Target, a DOD-type homing endonuclease domain-containing protein from Candidatus Kaiserbacteria (possibly a single domain of it): MGAIKTLRYPKKSHRKKVTIPKRSKALAEFHGIMLGDGGIGNPWQATITLNATKDREYARYIQKLVSDLFALAPVIIKSKDRDALRILINSTTTVDFLVSSGLSRGNKLAKGLRIPKWILAKPSYRLACVRGLVDTDGCIFIHKHVVAKKLYRNIGLTFSSRSPELIFQVAAILGEFKIVPHITMRGTDIYLYQADAVARYLEIFGSSNTRITSVYEQWRGDRAA

Starting design, an 87-residue minibinder: MDDDDDDDEEDASELLLVIVLIEVIVKPLAKVFPRGSPSDAEEMIRRFLRVVRDFKDAVTNPEAKAGYRNLERFLEFMLELVRARRR

Folding the sequences together gives this model.
Amino acid sequence: MGAIKTLRYPKKSHRKKVTIPKRSKALAEFHGIMLGDGGIGNPWQATITLNATKDREYARYIQKLVSDLFALAPVIIKSKDRDALRILINSTTTVDFLVSSGLSRGNKLAKGLRIPKWILAKPSYRLACVRGLVDTDGCIFIHKHVVAKKLYRNIGLTFSSRSPELIFQVAAILGEFKIVPHITMRGTDIYLYQADAVARYLEIFGSSNTRITSVYEQWRGDRAA
Amino acid sequence: MDDDDDDDEEDASELLLVIVLIEVIVKPLAKVFPRGSPSDAEEMIRRFLRVVRDFKDAVTNPEAKAGYRNLERFLEFMLELVRARRR
Repeated sequence: MGAIKTLRYPKKSHRKKVTIPKRSKALAEFHGIMLGDGGIGNPWQATITLNATKDREYARYIQKLVSDLFALAPVIIKSKDRDALRILINSTTTVDFLVSSGLSRGNKLAKGLRIPKWILAKPSYRLACVRGLVDTDGCIFIHKHVVAKKLYRNIGLTFSSRSPELIFQVAAILGEFKIVPHITMRGTDIYLYQADAVARYLEIFGSSNTRITSVYEQWRGDRAA
Repeated sequence: MDDDDDDDEEDASELLLVIVLIEVIVKPLAKVFPRGSPSDAEEMIRRFLRVVRDFKDAVTNPEAKAGYRNLERFLEFMLELVRARRR
């Protein structure tokens, strides 16, 4: 008997009142989160899967974001057999809206996972969507090396996706703000190797995920000391 | 006060976005085209076309649209070259 995930079926006799949001920076960020760690596997439910340890505070941010956008309370379920949690958005109306606004049902990762046109249309929407993508599929890291007996701690940021279209879109948007990304030979990863690029990214795009912001602020504090 | 200026900043940003997208596309295409199989090159070009067309449709600045149209035409030409090499 392996891990059991409870499927939740919508109640046929009760439809939750939800809000259909207008286009906004908040909706664009939510789309970035969905493109990163989200999925629509059935008609009544959208899900976001996060690391239960590293993304706990980010899950609370997403919970509030969903409540503000759709006027509904998502359910958070922690997996019993892996370090994962799932945010469940149980609303057929919300799922229908998300699909109509550019998200896909099922697994279309290799075929067309990319930023919707209405988000590409405005720089503020492009920024918010990339923030959501990097906050989910990004990784901040510190690498160390010793030169002349001095320890150097350099900060870097990566973004990973199996969608070549999404990698190209994110790379172009980063470059729009003069943040020069490095795309790996496989084309699945974007790297910001220089601390100035990481600093510029966080100043311009920001982050809603303490997994990223806390590491950056600790690194900054260590340099000042 | 700043709300009216957002559209002008969007237009200038759209021009830079075109330039960067060209740079992002050209390097991987140059590596795949001479060395990859024709079917791999064709698939990469089709994926780039999808991205370029989405940006073209999304932006409002006429110079940016023209830039994406030119890039689209270039990629369509490259696609025809790849298809001709397979025949």

The site lay mainly on target helices, where a largely nonpolar patch of Phe168, Ala171 and Ala172 was flanked by charged residues, including Arg114, Lys117, Arg126, Glu165 and Glu176. The binder's first helix faced it with Leu16, Leu17, Val20, Leu21 and Val24, and its second helix with a mix of charged and hydrophobic side chains from Arg47 to Ala58. All structures and binding effects described here were computed predictions, and none was measured. Each trial was built on and compared with the parent sequence, meaning the best design up to that point.

Trial 1 put arginine in place of the binder's Val51 and serine in place of Asp54, and was predicted to weaken binding greatly. On the second helix, Val51 had rested against target Glu165 and Gln169, while Asp54 had formed a salt bridge with target Arg114 and touched Lys117. The variant could not be placed reliably on the target. Losing a negative charge and adding a bulky positive one near these basic residues may have been costly, but the two effects could not be separated.

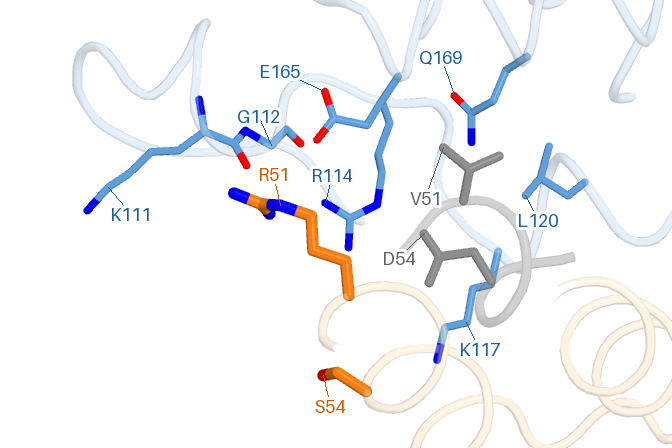
Arginine in place of Val51 and serine in place of Asp54, laid onto the parent's pose near target Arg114, Lys117, Glu165 and Gln169, with old side chains gray, new ones orange and target residues blue. The close-ups each come from a single predicted structure, whose polar contacts are dashed; some don't hold up in repeat predictions, and the text doesn't count them.

Trial 2 combined histidine in place of Arg47 with glutamate in place of Asp54, and predicted binding fell sharply. Binder Arg47 had lain against target Pro164 and paired with Glu165, and Asp54 had paired with target Arg114. No dependable pose emerged for the variant. Glutamate keeps the charge of aspartate but reaches one carbon farther, which may have spoiled the fit, although the histidine could also have been responsible.

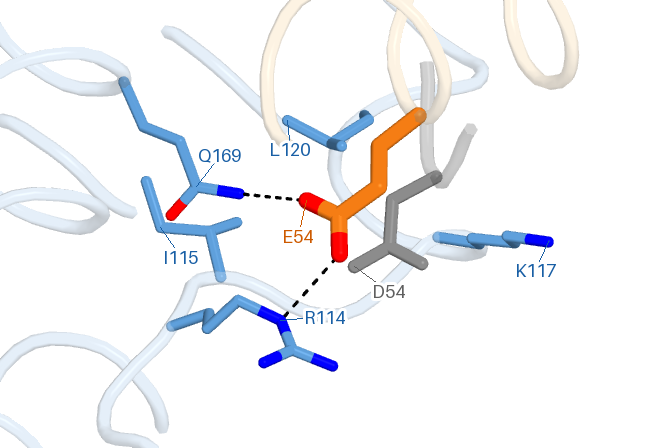
Glutamate in place of Asp54, beside target Arg114, Lys117 and Leu120.

In trial 3, asparagine in place of Leu17 was predicted to weaken binding. This first-helix leucine had reached target Arg126, Ala172, Ile173 and Glu176, whereas asparagine met only Ala172 and Glu176. The binder shifted, and its Ser13 traded hydrogen bonds with target Arg126 and Glu176 for a bond to the Glu176 backbone. A polar amide probably covered this surface less well than leucine did. The starting design remained the parent sequence.

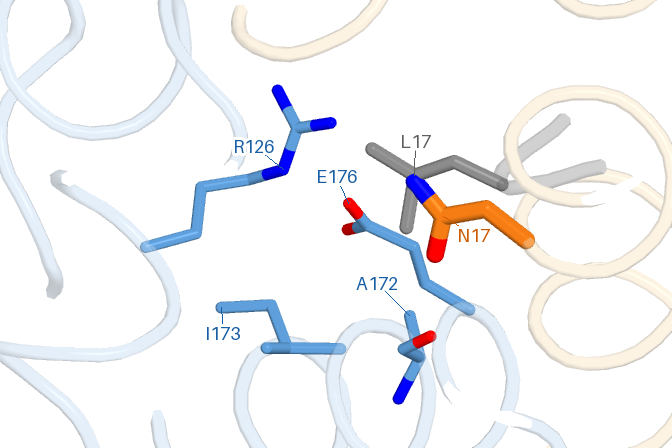
Asparagine in place of Leu17, with target Arg126, Ala172, Ile173 and Glu176.

In trial 4, leucine in place of Val24 was predicted to strengthen binding. Valine, on the first helix, had touched target Phe168 and Ala171, and leucine instead lay over Ala171 and Ala172. Alanines leave room for a neighbor, and the longer hydrophobic side chain may have filled that space better. Elsewhere, binder Glu14 gained a salt bridge with target Arg126 as Ser13 lost its hydrogen bond to that residue, and binder Leu17 and Leu21 lost touch with target Ile173 and Ala172, respectively. Leu24 was carried forward in the new parent sequence.

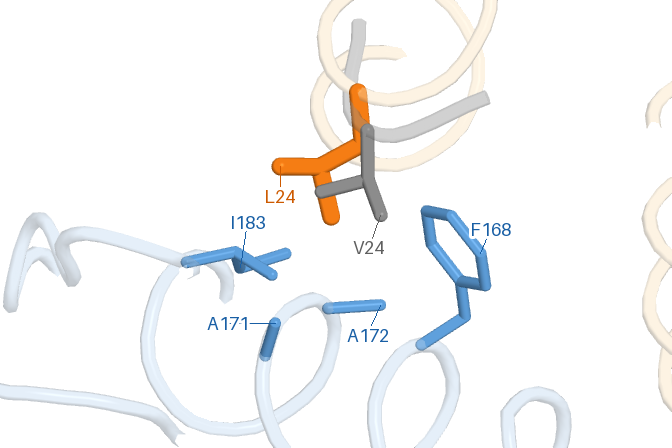
Leucine in place of Val24, near target Phe168, Ala171, Ala172 and Ile183.

Trial 5 introduced lysine in place of Glu10 and histidine in place of Leu17, leaving predicted binding about the same. Glu10 had touched target Pro123, but lysine found no lasting partner. Histidine gave up leucine's contacts with target Arg126 and Glu176, sat against Ala172 and Gly175, and hydrogen-bonded to the Ala171 backbone. The binder moved, bringing its Leu16 to target Val180 and its Leu21 to target Phe168 and Ala171, while its Ser13 lost contacts. Gains and losses apparently balanced, and neither substitution was kept.

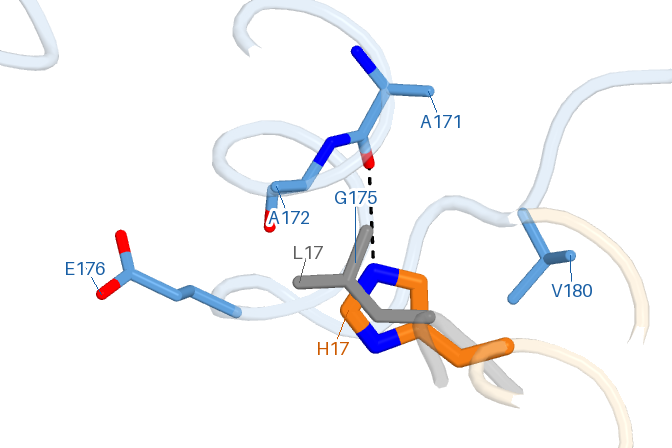
Histidine in place of Leu17, with the old binder laid onto the new pose near target Ala171, Ala172 and Gly175.

Isoleucine in place of Leu24, in trial 6, made little difference to predicted binding. It kept the contacts with target Ala171 and Ala172 and added Phe168, while binder Leu21 returned to target Ala172. The added contacts brought no clear benefit, suggesting that either of these equally sized hydrophobic residues suited the position. Leu24 stayed.

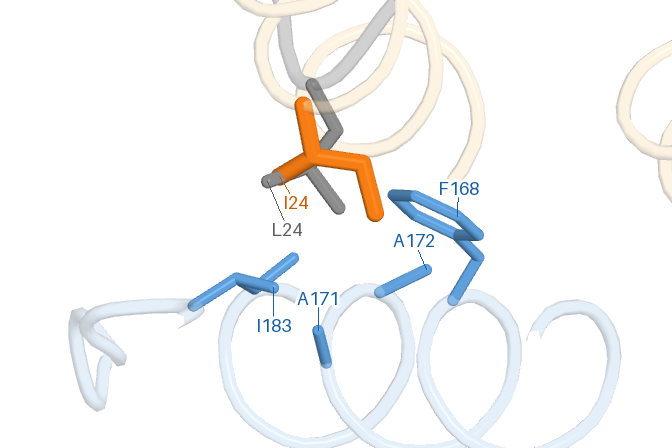
Isoleucine in place of Leu24, with target Phe168, Ala171 and Ala172.

Trial 7, with phenylalanine in place of Leu16, was predicted to weaken binding. In the parent sequence, this first-helix leucine lay against target Glu176 and Lys178. The ring instead met target Ala171, Gly175, Val180 and Pro181 in a shifted pose. Binder Asp11 gained a salt bridge with target Lys178, but Ser13 lost its hold on target Pro123 and Glu176. Accommodating the larger ring seems to have drawn the helix out of a better arrangement.

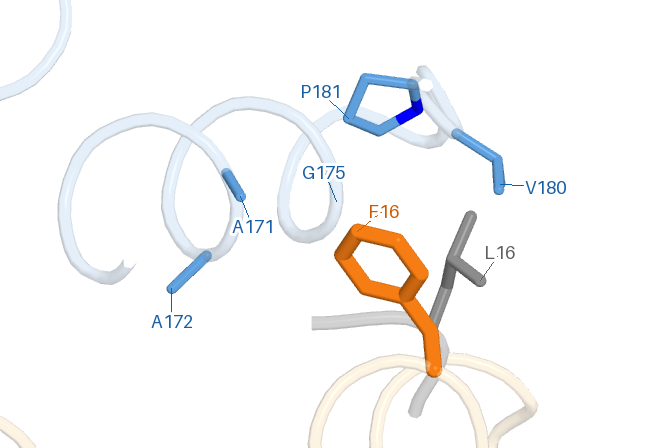
Phenylalanine in place of Leu16, with the old binder laid onto the new pose near target Ala171, Gly175, Val180 and Pro181.

With aspartate in place of Glu10 in trial 8, predicted binding was essentially unchanged. The shorter acid no longer reached target Pro123 and made no other consistent contact. That contact at the edge of the interface therefore appeared to matter little, and the parent sequence kept Glu10.

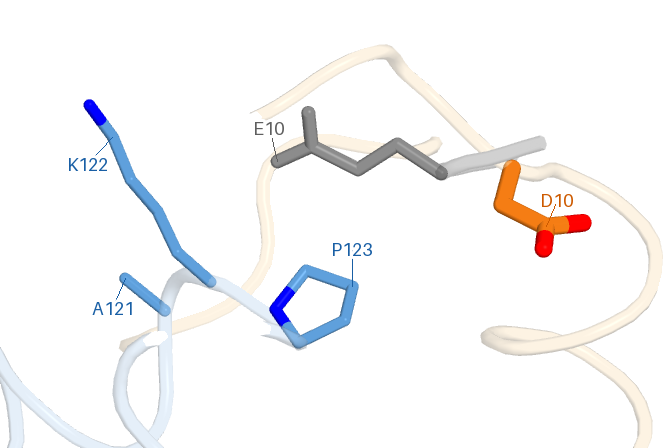
Aspartate in place of Glu10, near target Ala121, Lys122 and Pro123.

Trial 9 put lysine in place of Arg50 and was predicted to leave binding much as it was. On the second helix, arginine had formed a salt bridge with target Glu165 while lying against the similarly charged target Arg114. Lysine preserved the bridge and dropped the Arg114 contact. Any relief from repulsion may have been offset by lost packing, and Arg50 was retained.

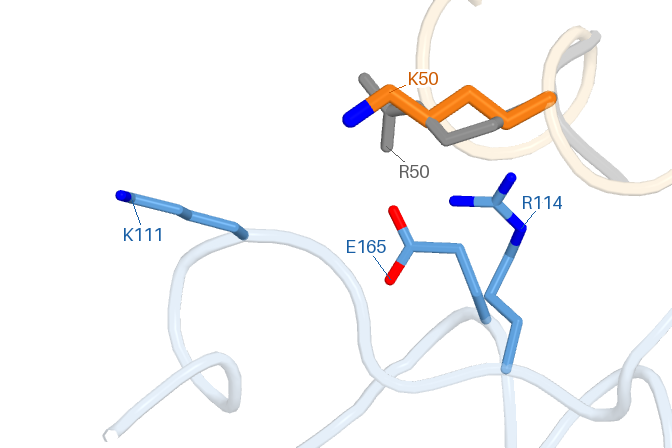
Lysine in place of Arg50, with target Lys111, Arg114 and Glu165.

Tyrosine in place of Asp54, in trial 10, was predicted to weaken binding severely. Aspartate had paired with target Arg114 and rested against Lys117, whereas the variant had no reliable pose. Because this substitution came alone, it showed that position 54 itself was sensitive. Either the missing charge or the bulk of the ring could have explained the result.

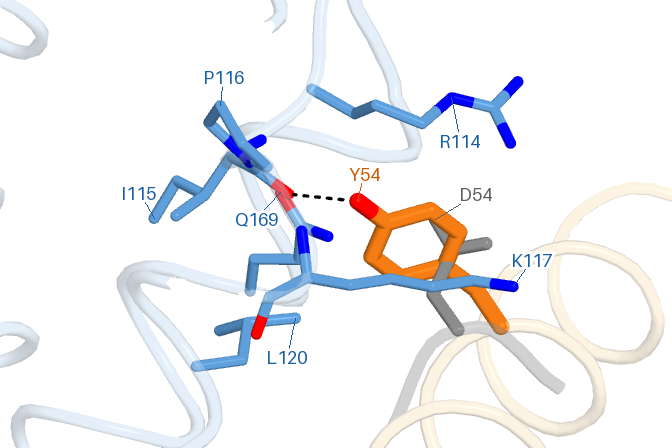
Tyrosine in place of Asp54, near target Arg114, Lys117, Leu120 and Gln169.

Trial 11 used asparagine in place of Asp54, and predicted binding was again far weaker. The binder could not be positioned with confidence, so its new contacts were unknown. Asparagine is nearly the size of aspartate but neutral, so bulk alone could not account for the sensitivity here. The likelier cause was loss of the negative charge beside target Arg114 and Lys117.

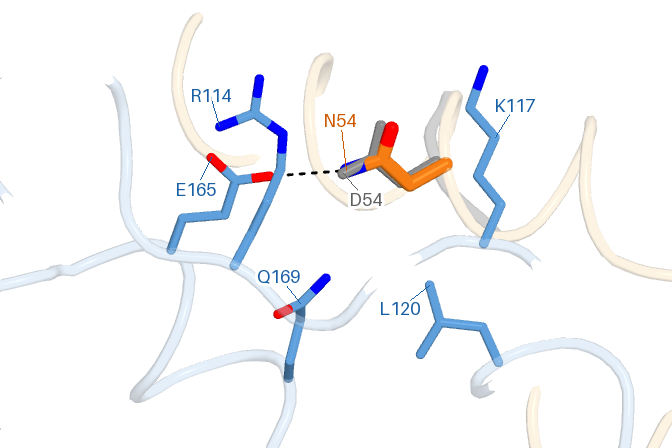
Asparagine in place of Asp54, with target Arg114, Lys117 and Glu165.

In trial 12, lysine in place of Arg47 had no appreciable effect on predicted binding. In the parent sequence, Arg47 touched target Pro164 and Glu165 without the salt bridge seen in the starting design. Lysine made the same contacts, and binder Leu21 regained target Ala172. The two long, basic side chains seemed interchangeable here, and the substitution was not adopted.

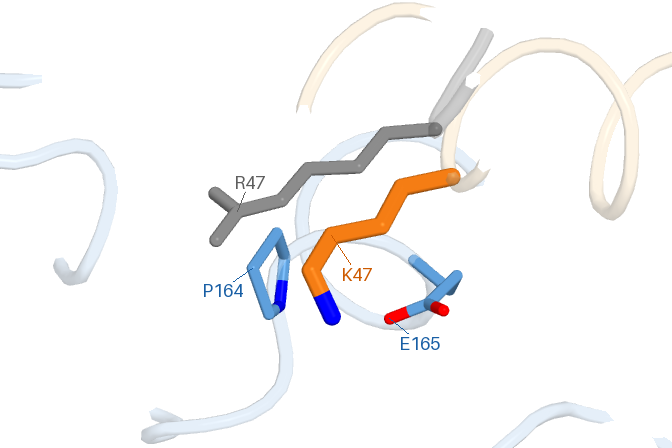
Lysine in place of Arg47, beside target Pro164 and Glu165.

Trial 13 paired valine in place of Phe48 with glutamate in place of Asp54, and was predicted to weaken binding greatly. Valine still touched target Phe168, as phenylalanine had, and glutamate kept the salt bridge with target Arg114 and the contact with Lys117. The pose changed, however: binder Leu24 reached target Pro181 and Ile183, while binder Ser13 lost its hydrogen bond to target Glu176 and Leu16 moved off that residue. A salt bridge at position 54 was evidently not sufficient. The longer acid, the loss of the aromatic ring, or both may have displaced the binder.

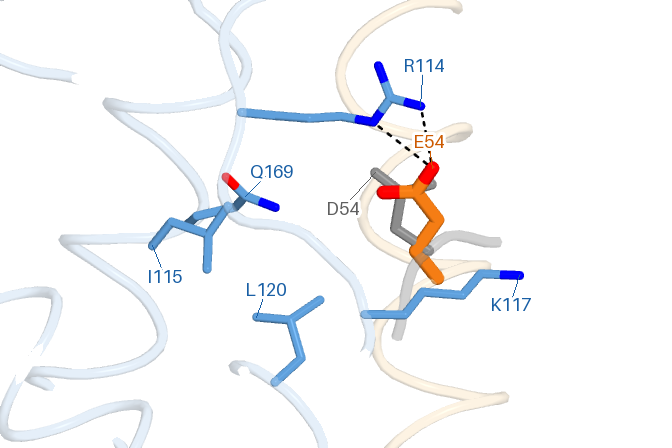
Glutamate in place of Asp54, with target Arg114, Lys117, Leu120 and Gln169.

Trial 14 paired phenylalanine in place of Pro28 with alanine in place of Arg47, and was predicted to strengthen binding. Pro28, in the first helix, had made no persistent target contact, but phenylalanine reached target Phe168 and the loop residues Ile183, Met185 and Gly187. Alanine kept arginine's contacts with target Pro164 and Glu165 and added Phe168. Binder Lys31 also gained a hydrogen bond to the target's Ile183 backbone and a contact with Met185, and binder Met44 met target Pro164. Broader hydrophobic coverage and removal of a helix-disrupting proline were plausible reasons, though neither substitution was tested alone. Both entered the parent sequence.

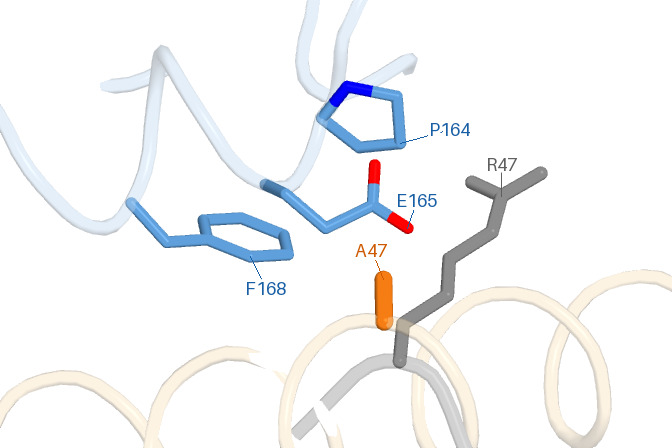
Alanine in place of Arg47, near target Pro164, Glu165 and Phe168.

Arginine in place of Lys31, in trial 15, left predicted binding about level. It preserved the hydrogen bond to the backbone of target Ile183 but lost the contact with Met185. Either long hydrogen-bond donor appeared able to serve this loop, and Lys31 was kept.

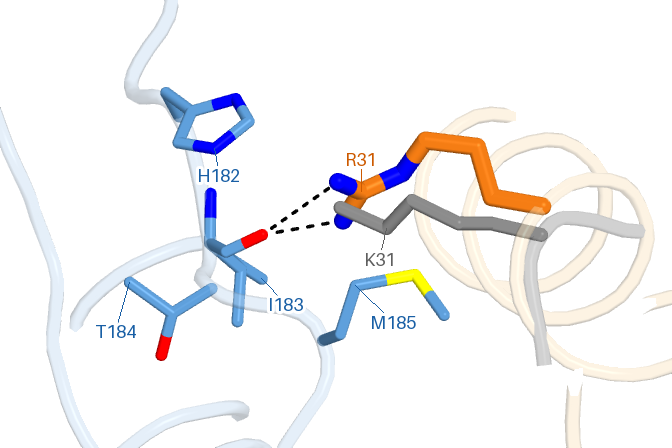
Arginine in place of Lys31, beside target His182, Ile183, Thr184 and Met185.

The best design overall came from trial 14. It carried leucine in place of Val24, phenylalanine in place of Pro28 and alanine in place of Arg47. Its interface was modelled with confidence, and it was predicted to bind far more strongly than the starting design.

Final sequence: MDDDDDDDEEDASELLLVIVLIELIVKFLAKVFPRGSPSDAEEMIRAFLRVVRDFKDAVTNPEAKAGYRNLERFLEFMLELVRARRR

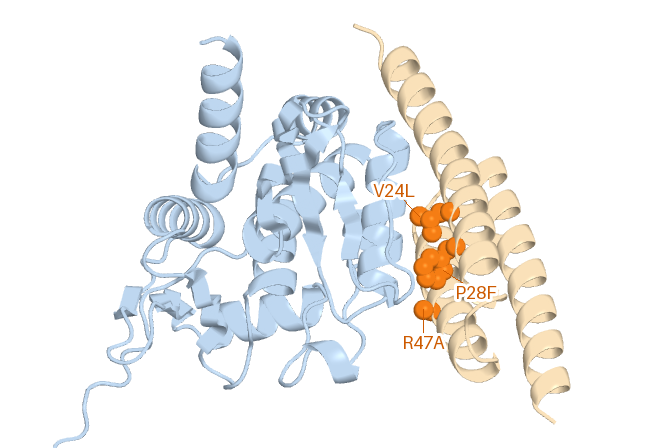
The whole final complex, with the target pale blue, the binder pale orange and the substituted Leu24, Phe28 and Ala47 side chains as orange spheres.

Against this target, the predictions favored a broad hydrophobic face supported by well-placed charges. On the binder's first helix, that meant leucine at 16 and 17 near target Glu176, and leucine or isoleucine at 24 over target Ala171 and Ala172. Phenylalanine at 28 together with alanine at 47 extended the coverage around target Phe168 and toward the Ile183 loop, whose backbone accepted a hydrogen bond from lysine or arginine at 31. On the second helix, the clearest preference was for aspartate at 54, facing target Arg114 and Lys117, while either arginine or lysine at 50 could pair with target Glu165. Binder position 10 was tolerant. The predictions argued against phenylalanine at 16, asparagine at 17 (although histidine was tolerated there alongside Lys10) and, most strongly, a neutral residue at 54. Glutamate at 54 also fared poorly, but was only seen with a second substitution.